# Exploring a nanobody interface, swap by swap

Our target was an HPt domain-containing protein from Nitrospira.

Target sequence: MMHHHAEPGSDKIPVRIDSSLEAIIPGFLANRQRDLTTIESCLKQGDLNTIRMLGHRMKGDGGGYGFDQISVIGDQLERAAMAHNLSALQDHLKGLKDFLARVEIVYIH

Starting nanobody, numbered sequentially along the chain: QVQLQESGGGLVQAGGSLKLSCTASGLTFSVYAMGWFRQIARKKREFVASISSDGGSTNYLDSVKGRFIISRDDAKNTLYLQMNSLKPEDTAVYYCAAALLFGPTRSPADYDYWGQGTQVTVSS

Folding the sequences together gives this model.
Amino acid sequence: MMHHHAEPGSDKIPVRIDSSLEAIIPGFLANRQRDLTTIESCLKQGDLNTIRMLGHRMKGDGGGYGFDQISVIGDQLERAAMAHNLSALQDHLKGLKDFLARVEIVYIH
Amino acid sequence: QVQLQESGGGLVQAGGSLKLSCTASGLTFSVYAMGWFRQIARKKREFVASISSDGGSTNYLDSVKGRFIISRDDAKNTLYLQMNSLKPEDTAVYYCAAALLFGPTRSPADYDYWGQGTQVTVSS
Repeated sequence: MMHHHAEPGSDKIPVRIDSSLEAIIPGFLANRQRDLTTIESCLKQGDLNTIRMLGHRMKGDGGGYGFDQISVIGDQLERAAMAHNLSALQDHLKGLKDFLARVEIVYIH
Repeated sequence: QVQLQESGGGLVQAGGSLKLSCTASGLTFSVYAMGWFRQIARKKREFVASISSDGGSTNYLDSVKGRFIISRDDAKNTLYLQMNSLKPEDTAVYYCAAALLFGPTRSPADYDYWGQGTQVTVSS
């Protein structure tokens, strides 16, 4: 949670999602993995404007599905791209990769 | 600065063929879905065809299915539209467009960048 840090000794980040969304969430997460690949390609080519656009969209999409951490990372990517801050972009990209590797969906009724 | 530049338009007789090209610069072409739209003066822009960023999925306007083929060559940053069995009703300005999406889209509102258009005229 909440915490917005994993507990000591834990390698999972629980996200609670209404069970009515169960059919949609795997596709949403697959799209975020695709975003990771897209940002990596854009960084290599210096295409910060595409990263800004993707960050902006990720910020909105995360909130719509209850993924607050995705929204935070999207905002960070958008702002770092606007500032032409490559080291921040690399840090936030690592944060996205880490989140996607550790997220565990907890469906609730 | 993003630029999409269409070419390959012209005058052709009904039943003929044309191949349109669209070269892109200033963006990472491989991460954009691409589309072709067309417009007759004073009418709404009409969807023609679209292709996913990885090239694996396509959509077509029903009236062009089987006659038009969309394709992309990411090594050349180029989108193509092969137009066969052309009809006078295909006469329009054809526009290339790019959307930051994985999948193809029919909606002009999803497209972030547009070319200037190339005229295709099909005579009876």

Nothing here was measured: every structure and outcome was a computed prediction.

## 1. L100V

We began in the binder's CDR3 loop with L100V. The leucine lay against target residues T50, M53 and L54, and its backbone hydrogen-bonded to the target's R57.

Predicted binding after the swap was far worse than that of the reference, our best design so far, which remained the starting nanobody. No reliable bound structure emerged. Valine is hydrophobic too, but shorter, so it may have failed to reach across this helical patch.

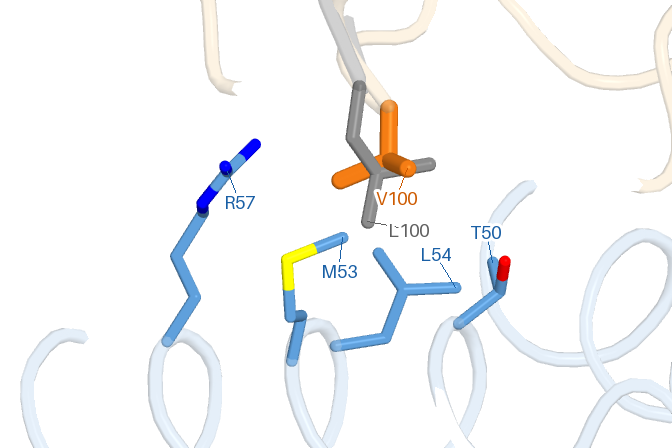
L100V beside target T50, M53, L54 and R57, with the old side chain in gray, the new one in orange and target residues in blue. Throughout, dashed lines are the polar contacts of just the one model drawn; the description keeps to bonds found in a majority of the models.

## 2. Y113L

Further along CDR3, Y113L replaced a tyrosine that hydrogen-bonded to the target's N49.

With leucine in place, predicted binding fell sharply, and the swap was dropped. The binder could no longer be placed with confidence. A leucine side chain has nothing to hydrogen-bond with, which suggested that the polar link mattered.

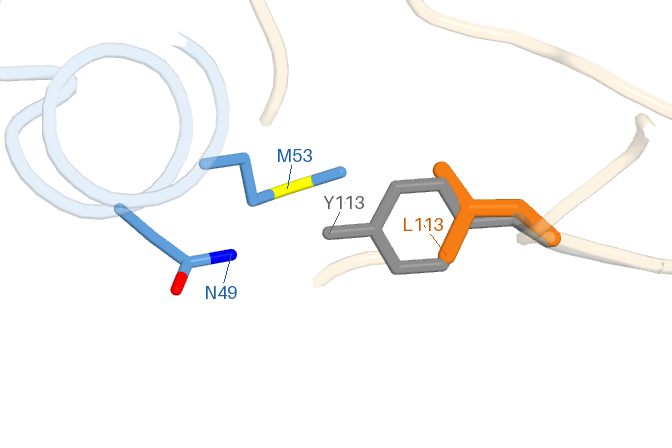
Y113L overlaid on the reference pose, near target N49 and M53.

## 3. V31Y

Over in CDR1, V31Y changed a valine that rested on the target's T38.

The swap probably left the binder holding the target much less tightly, so the reference stood. The candidate's position was uncertain, but one plausible reading was that an aromatic ring needed more room than the target helix allowed.

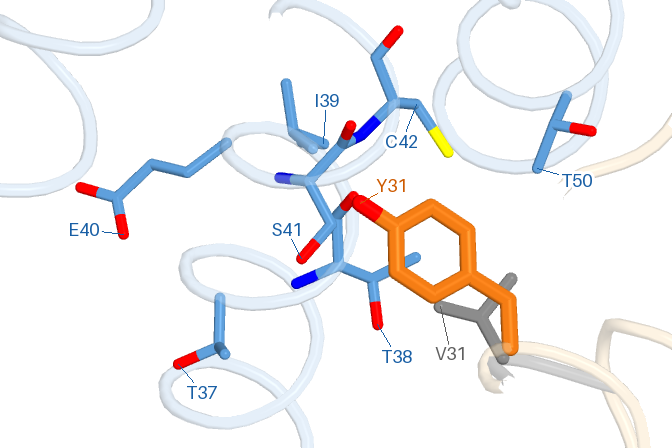
V31Y overlaid on the reference pose, with target residues including T38, S41 and C42.

## 4. L101K+Y113L

This candidate combined two CDR3 swaps, L101K+Y113L. The binder's L101 only grazed target R57, while its Y113 made the hydrogen bond to target N49.

What we got was a steep decline in predicted binding, with no convincing complex, and neither swap was kept. Y113L had been damaging enough alone, so we could not say whether a lysine near a positively charged arginine added a penalty.

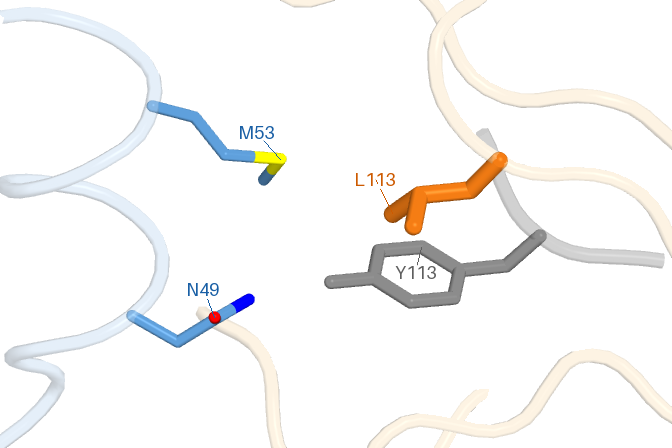
The Y113L swap, with target N49 and M53.

## 5. V31L+L100S

Next came V31L+L100S. In CDR1 the valine touched target T38, and in CDR3 the leucine covered target T50, M53 and L54.

In the model, the pair appeared to leave the nanobody worse at binding, and it was set aside. Its placement was unresolved. A small, polar serine plausibly gave up hydrophobic contact, though nothing in the contacts explained why this loss was milder than with L100V.

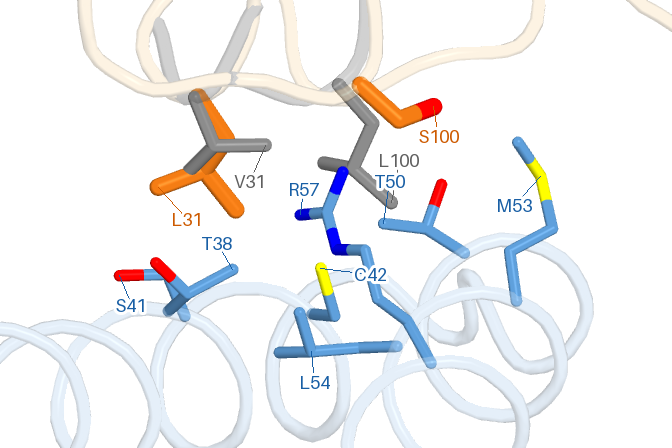
V31L+L100S overlaid on the reference pose, with target residues including T38, T50, M53 and L54.

## 6. V31Y+F102L

V31Y+F102L altered two binder residues facing the same target helix. The CDR1 valine sat on the target's T38, and the CDR3 phenylalanine leaned on its R34.

Computed binding was far weaker than that of the reference, which stayed unchanged. There was no trustworthy arrangement to inspect. The bulky tyrosine could have accounted for the loss by itself, leaving the effect of F102L unknown.

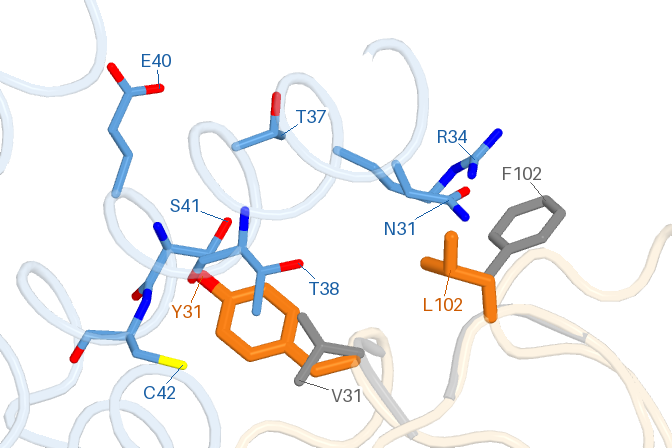
V31Y+F102L overlaid on the reference pose, with target residues including N31, R34, T38 and S41.

## 7. T28K+V31L

Both swaps in T28K+V31L lay in CDR1. The threonine touched target Q45 and hydrogen-bonded to target D47 through both side chain and backbone, while the valine contacted target T38.

With these in place, modelled binding dropped steeply, and both were discarded. The binder found no well-defined position. You might expect lysine to suit an aspartate, but a long, flexible chain may be a poor substitute for a closely placed hydroxyl. V31L could also have contributed.

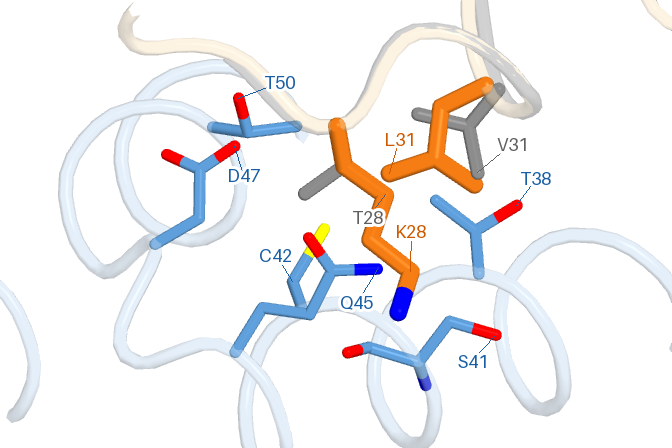
T28K+V31L overlaid on the reference pose, with target residues including T38, Q45 and D47.

## 8. F102Y+D112K

Back in CDR3, F102Y+D112K added a hydroxyl to the ring lying on target R34 and reversed the charge of the aspartate touching target M53.

Together they probably left the binder gripping far less tightly, and the reference held. The prediction gave no dependable complex. Lysine might have been unwelcome near the target's R57, one helical turn from M53, but this candidate alone could not separate the swaps.

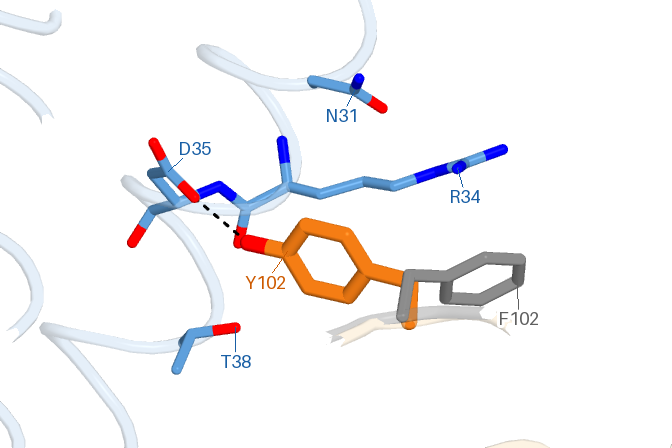
The F102Y swap, with target N31, R34, D35 and T38.

## 9. F102Y

Then we had F102Y by itself, again replacing the CDR3 phenylalanine that leaned on target R34.

What came out was an improvement in predicted binding, and this candidate became the reference. The tyrosine kept the contact with target R34 and also touched N31. It hydrogen-bonded to the target's D35 and T38, and to the backbone of R34 and D35. The likely lesson was that a hydroxyl could engage the helix's polar groups while the ring preserved its packing. That also pointed to D112K as the cause of the previous loss.

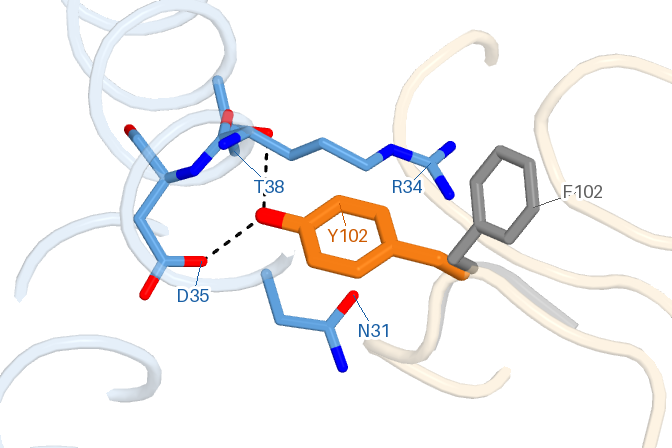
F102Y, with target N31, R34, D35 and T38.

## 10. S53K+D112G

With F102Y carried forward, we came to S53K+D112G. The binder's S53, in CDR2, had no consistent partner, and its D112 rested against the target's M53.

In the model, these swaps appeared to make a much poorer binder, and neither was retained. No clear binding mode emerged. Glycine may have loosened CDR3, or lysine may have been repelled by the target's R34, but we could not tell which, if either.

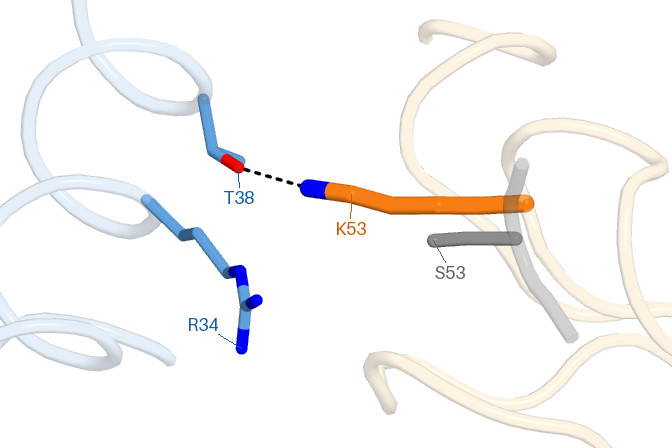
The S53K swap, with target R34 and T38.

## 11. Y32H

In CDR1, Y32H replaced a tyrosine that both pressed against target T50 and hydrogen-bonded to it.

Predicted binding afterward was far below that of the reference, so tyrosine stayed. The candidate could not be positioned reliably. Histidine is also aromatic and can hydrogen-bond, but its shorter reach may have kept it from doing both jobs here.

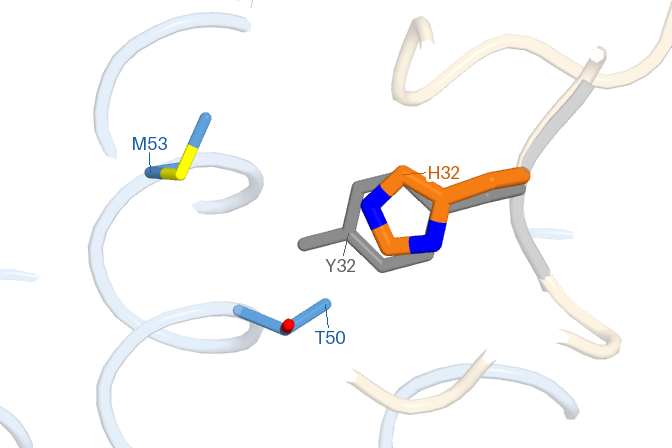
Y32H, with target T50 and M53.

## 12. Y32T

At the same position, Y32T exchanged the tyrosine on target T50 for a smaller residue that also carries a hydroxyl.

With threonine in place, computed binding fell a long way, and the swap was rejected. Again the bound arrangement was uncertain. Having a hydroxyl was apparently not enough without the ring to hold it out and supply a packing surface.

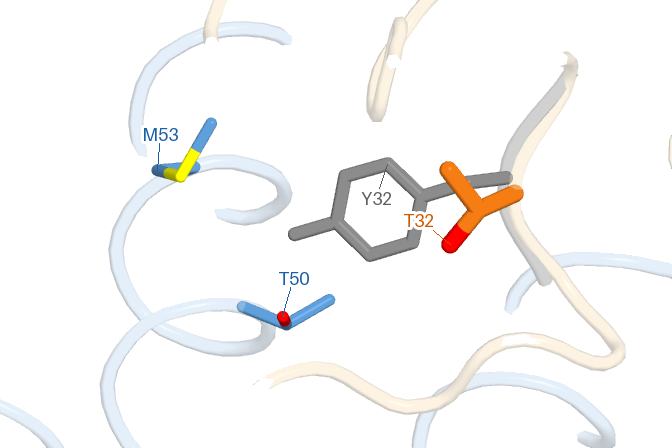
Y32T overlaid on the reference pose, near target T50 and M53.

## 13. T28I+V31A

Still in CDR1, T28I+V31A changed the threonine that hydrogen-bonded to target D47 and the valine that sat on target T38.

The pair probably left the nanobody bound much more weakly, and it went no further. We had no credible complex to read. Isoleucine lacks threonine's hydroxyl and alanine offers less surface than valine, so either swap could have been costly.

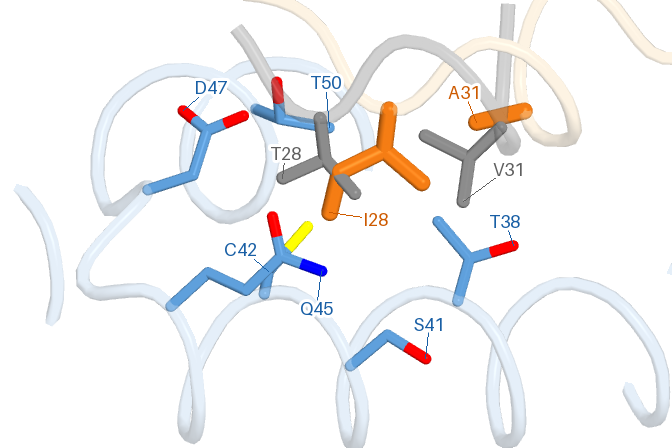
T28I+V31A, with target residues including T38, Q45 and D47.

## 14. T28V+Y102S

T28V+Y102S involved both CDR1 and CDR3. The threonine hydrogen-bonded to D47 in a target loop, while the tyrosine engaged N31, R34, D35 and T38 along a target helix.

The result was a large decline in expected binding, and the reference stood. The model settled on no clear placement. Valine mimics threonine's shape without its hydroxyl, and serine keeps a hydroxyl without tyrosine's reach, so both contact sites may have suffered.

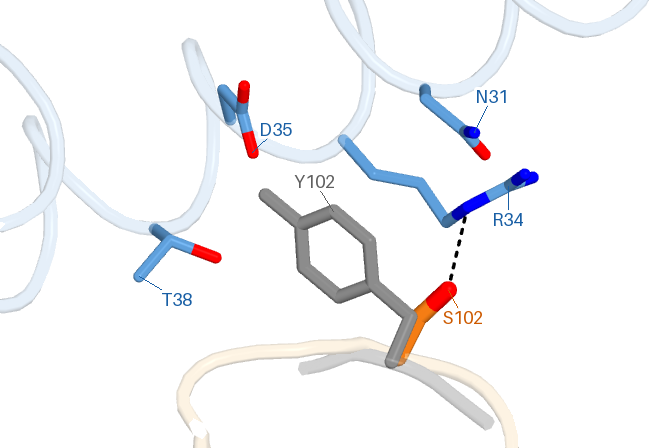
The Y102S swap, with target N31, R34, D35 and T38.

## 15. D112L

D112L put a hydrophobic side chain in place of the CDR3 aspartate that lay against target M53.

In the model, this appeared to leave the nanobody far worse at binding, so aspartate was kept. Leucine still touched that methionine, but elsewhere the binder's Y102 lost its hydrogen bond to target T38. Perhaps the carboxylate helped position the loop or complemented nearby positive charge. Either idea fitted the earlier candidates carrying lysine or glycine here.

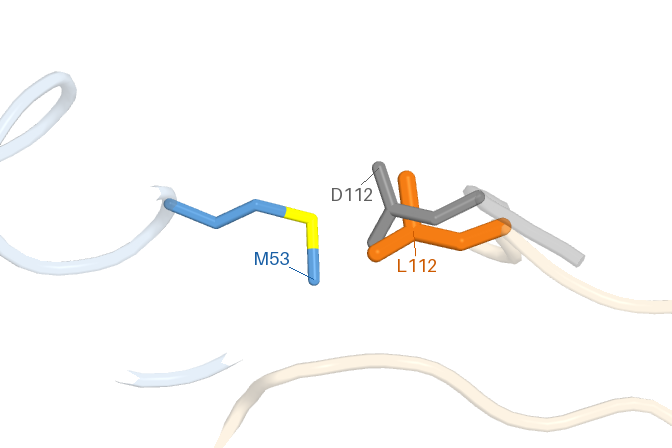
D112L, with target M53.

## 16. Y102N

Y102N replaced the CDR3 tyrosine that lay against target N31 and R34 and hydrogen-bonded to target D35, T38 and the nearby backbone.

Predicted binding after this swap was worse than that of the reference, which kept its tyrosine. Asparagine retained only the packing against target R34. Although polar, it was presumably too short to reach the same hydrogen-bond partners.

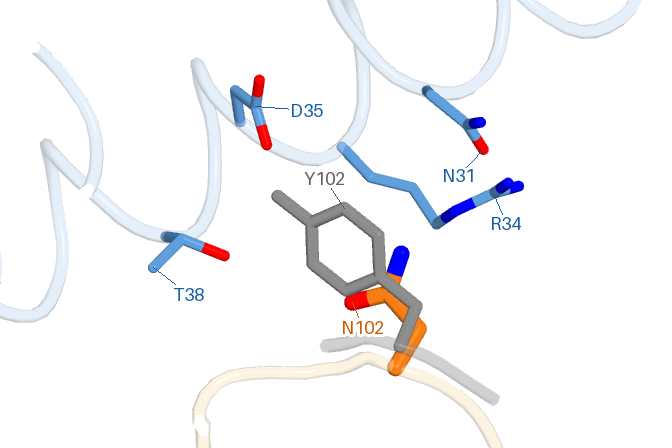
Y102N, with target N31, R34, D35 and T38.

## 17. Y32W+Y102F

Y32W+Y102F exchanged two binder tyrosines for other aromatics. The first touched and hydrogen-bonded to target T50, and the second spanned target N31, R34, D35 and T38.

With both in place, modelled binding fell heavily, and neither was adopted. Tryptophan rested on target M53 instead of T50, and phenylalanine contacted only target R34. The binder's T28 regained a contact with target Q45, but that apparently could not make up for the missing hydrogen bonds. Undoing F102Y likely explained part of the loss, and tryptophan may have added to it.

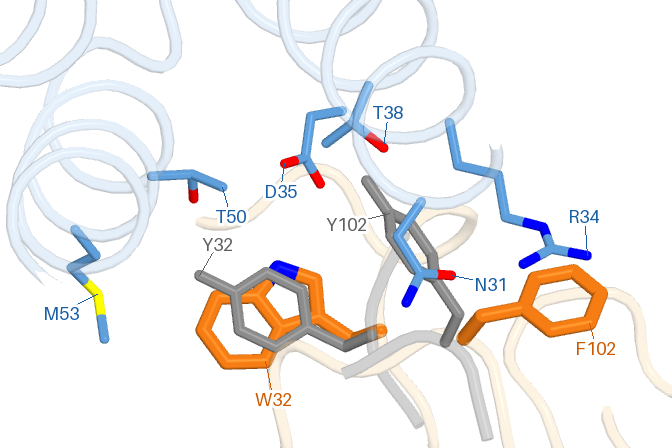
Y32W+Y102F, with target N31, R34, D35, T38, T50 and M53.

## 18. L27F+A109S

L27F+A109S changed a CDR1 leucine that just brushed target D47 and a CDR3 alanine with no lasting target contact.

The pair was predicted to leave the binder holding the target more tightly, and this candidate became the reference. Phenylalanine only skimmed target D47 and T50, serine had no regular partner, and the binder's T28 picked up contact with target Q45. These small changes did not really explain the gain. The loops may have been better supported, but neither swap could be credited alone.

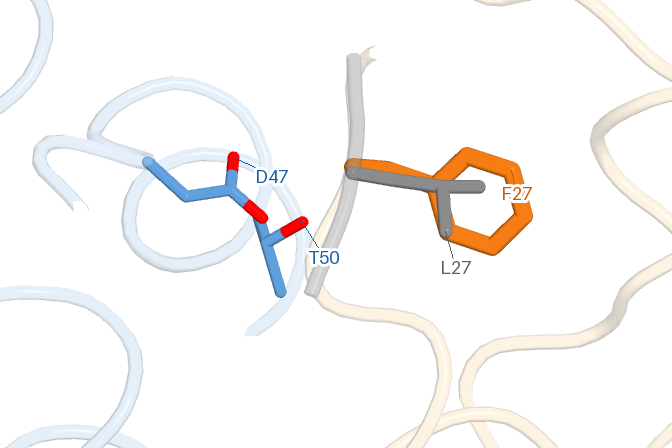
The L27F swap, with target D47 and T50.

## The best design and what the predictions favored

The best design overall carried L27F+F102Y+A109S. It was predicted to bind far better than the starting nanobody, and its interface was modelled with confidence.

Final sequence: QVQLQESGGGLVQAGGSLKLSCTASGFTFSVYAMGWFRQIARKKREFVASISSDGGSTNYLDSVKGRFIISRDDAKNTLYLQMNSLKPEDTAVYYCAAALLYGPTRSPSDYDYWGQGTQVTVSS

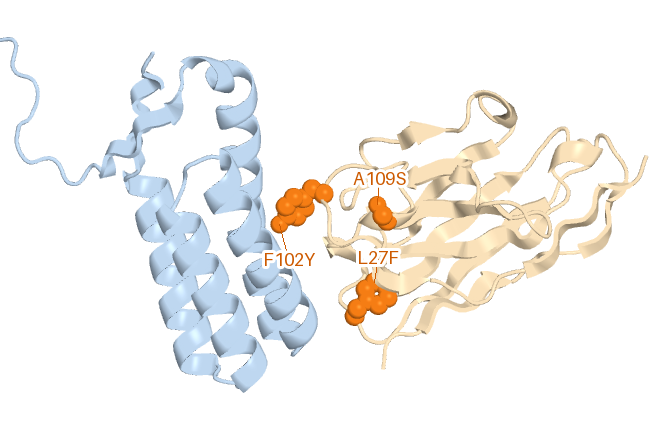
The final complex, with the target in pale blue, the binder in pale orange and the side chains changed by L27F+F102Y+A109S as orange spheres.

So what did this target want? In the binder's CDR3, the predictions favored tyrosine at 102, whose ring and hydroxyl combined packing against target N31 and R34 with hydrogen bonds to D35 and T38. They favored leucine at 100, hydrophobic and long enough to cover target T50, M53 and L54, and a hydrogen-bonding tyrosine at 113 for target N49. Aspartate was preferred at binder position 112, where it touched target M53 and, in the final model, formed a salt bridge with target R57. That model also had the binder's S53, in CDR2, hydrogen-bonding to target R34.

In CDR1, the predictions favored threonine's short hydroxyl side chain at 28 for target D47, a compact valine at 31 against target T38, and tyrosine at 32 for target T50. The binder's F27 and S109 were supported only as a pair.

The things to avoid, on this computed evidence, were a bulky ring at binder position 31, shorter side chains at 32, 100 or 102, and loss of the carboxylate at 112 or the hydrogen bond at 113. Replacing the binder's T28 also looked risky, though it was never tried alone. Above all, the predictions favored keeping the existing packing and adding a polar group where the target had partners within reach.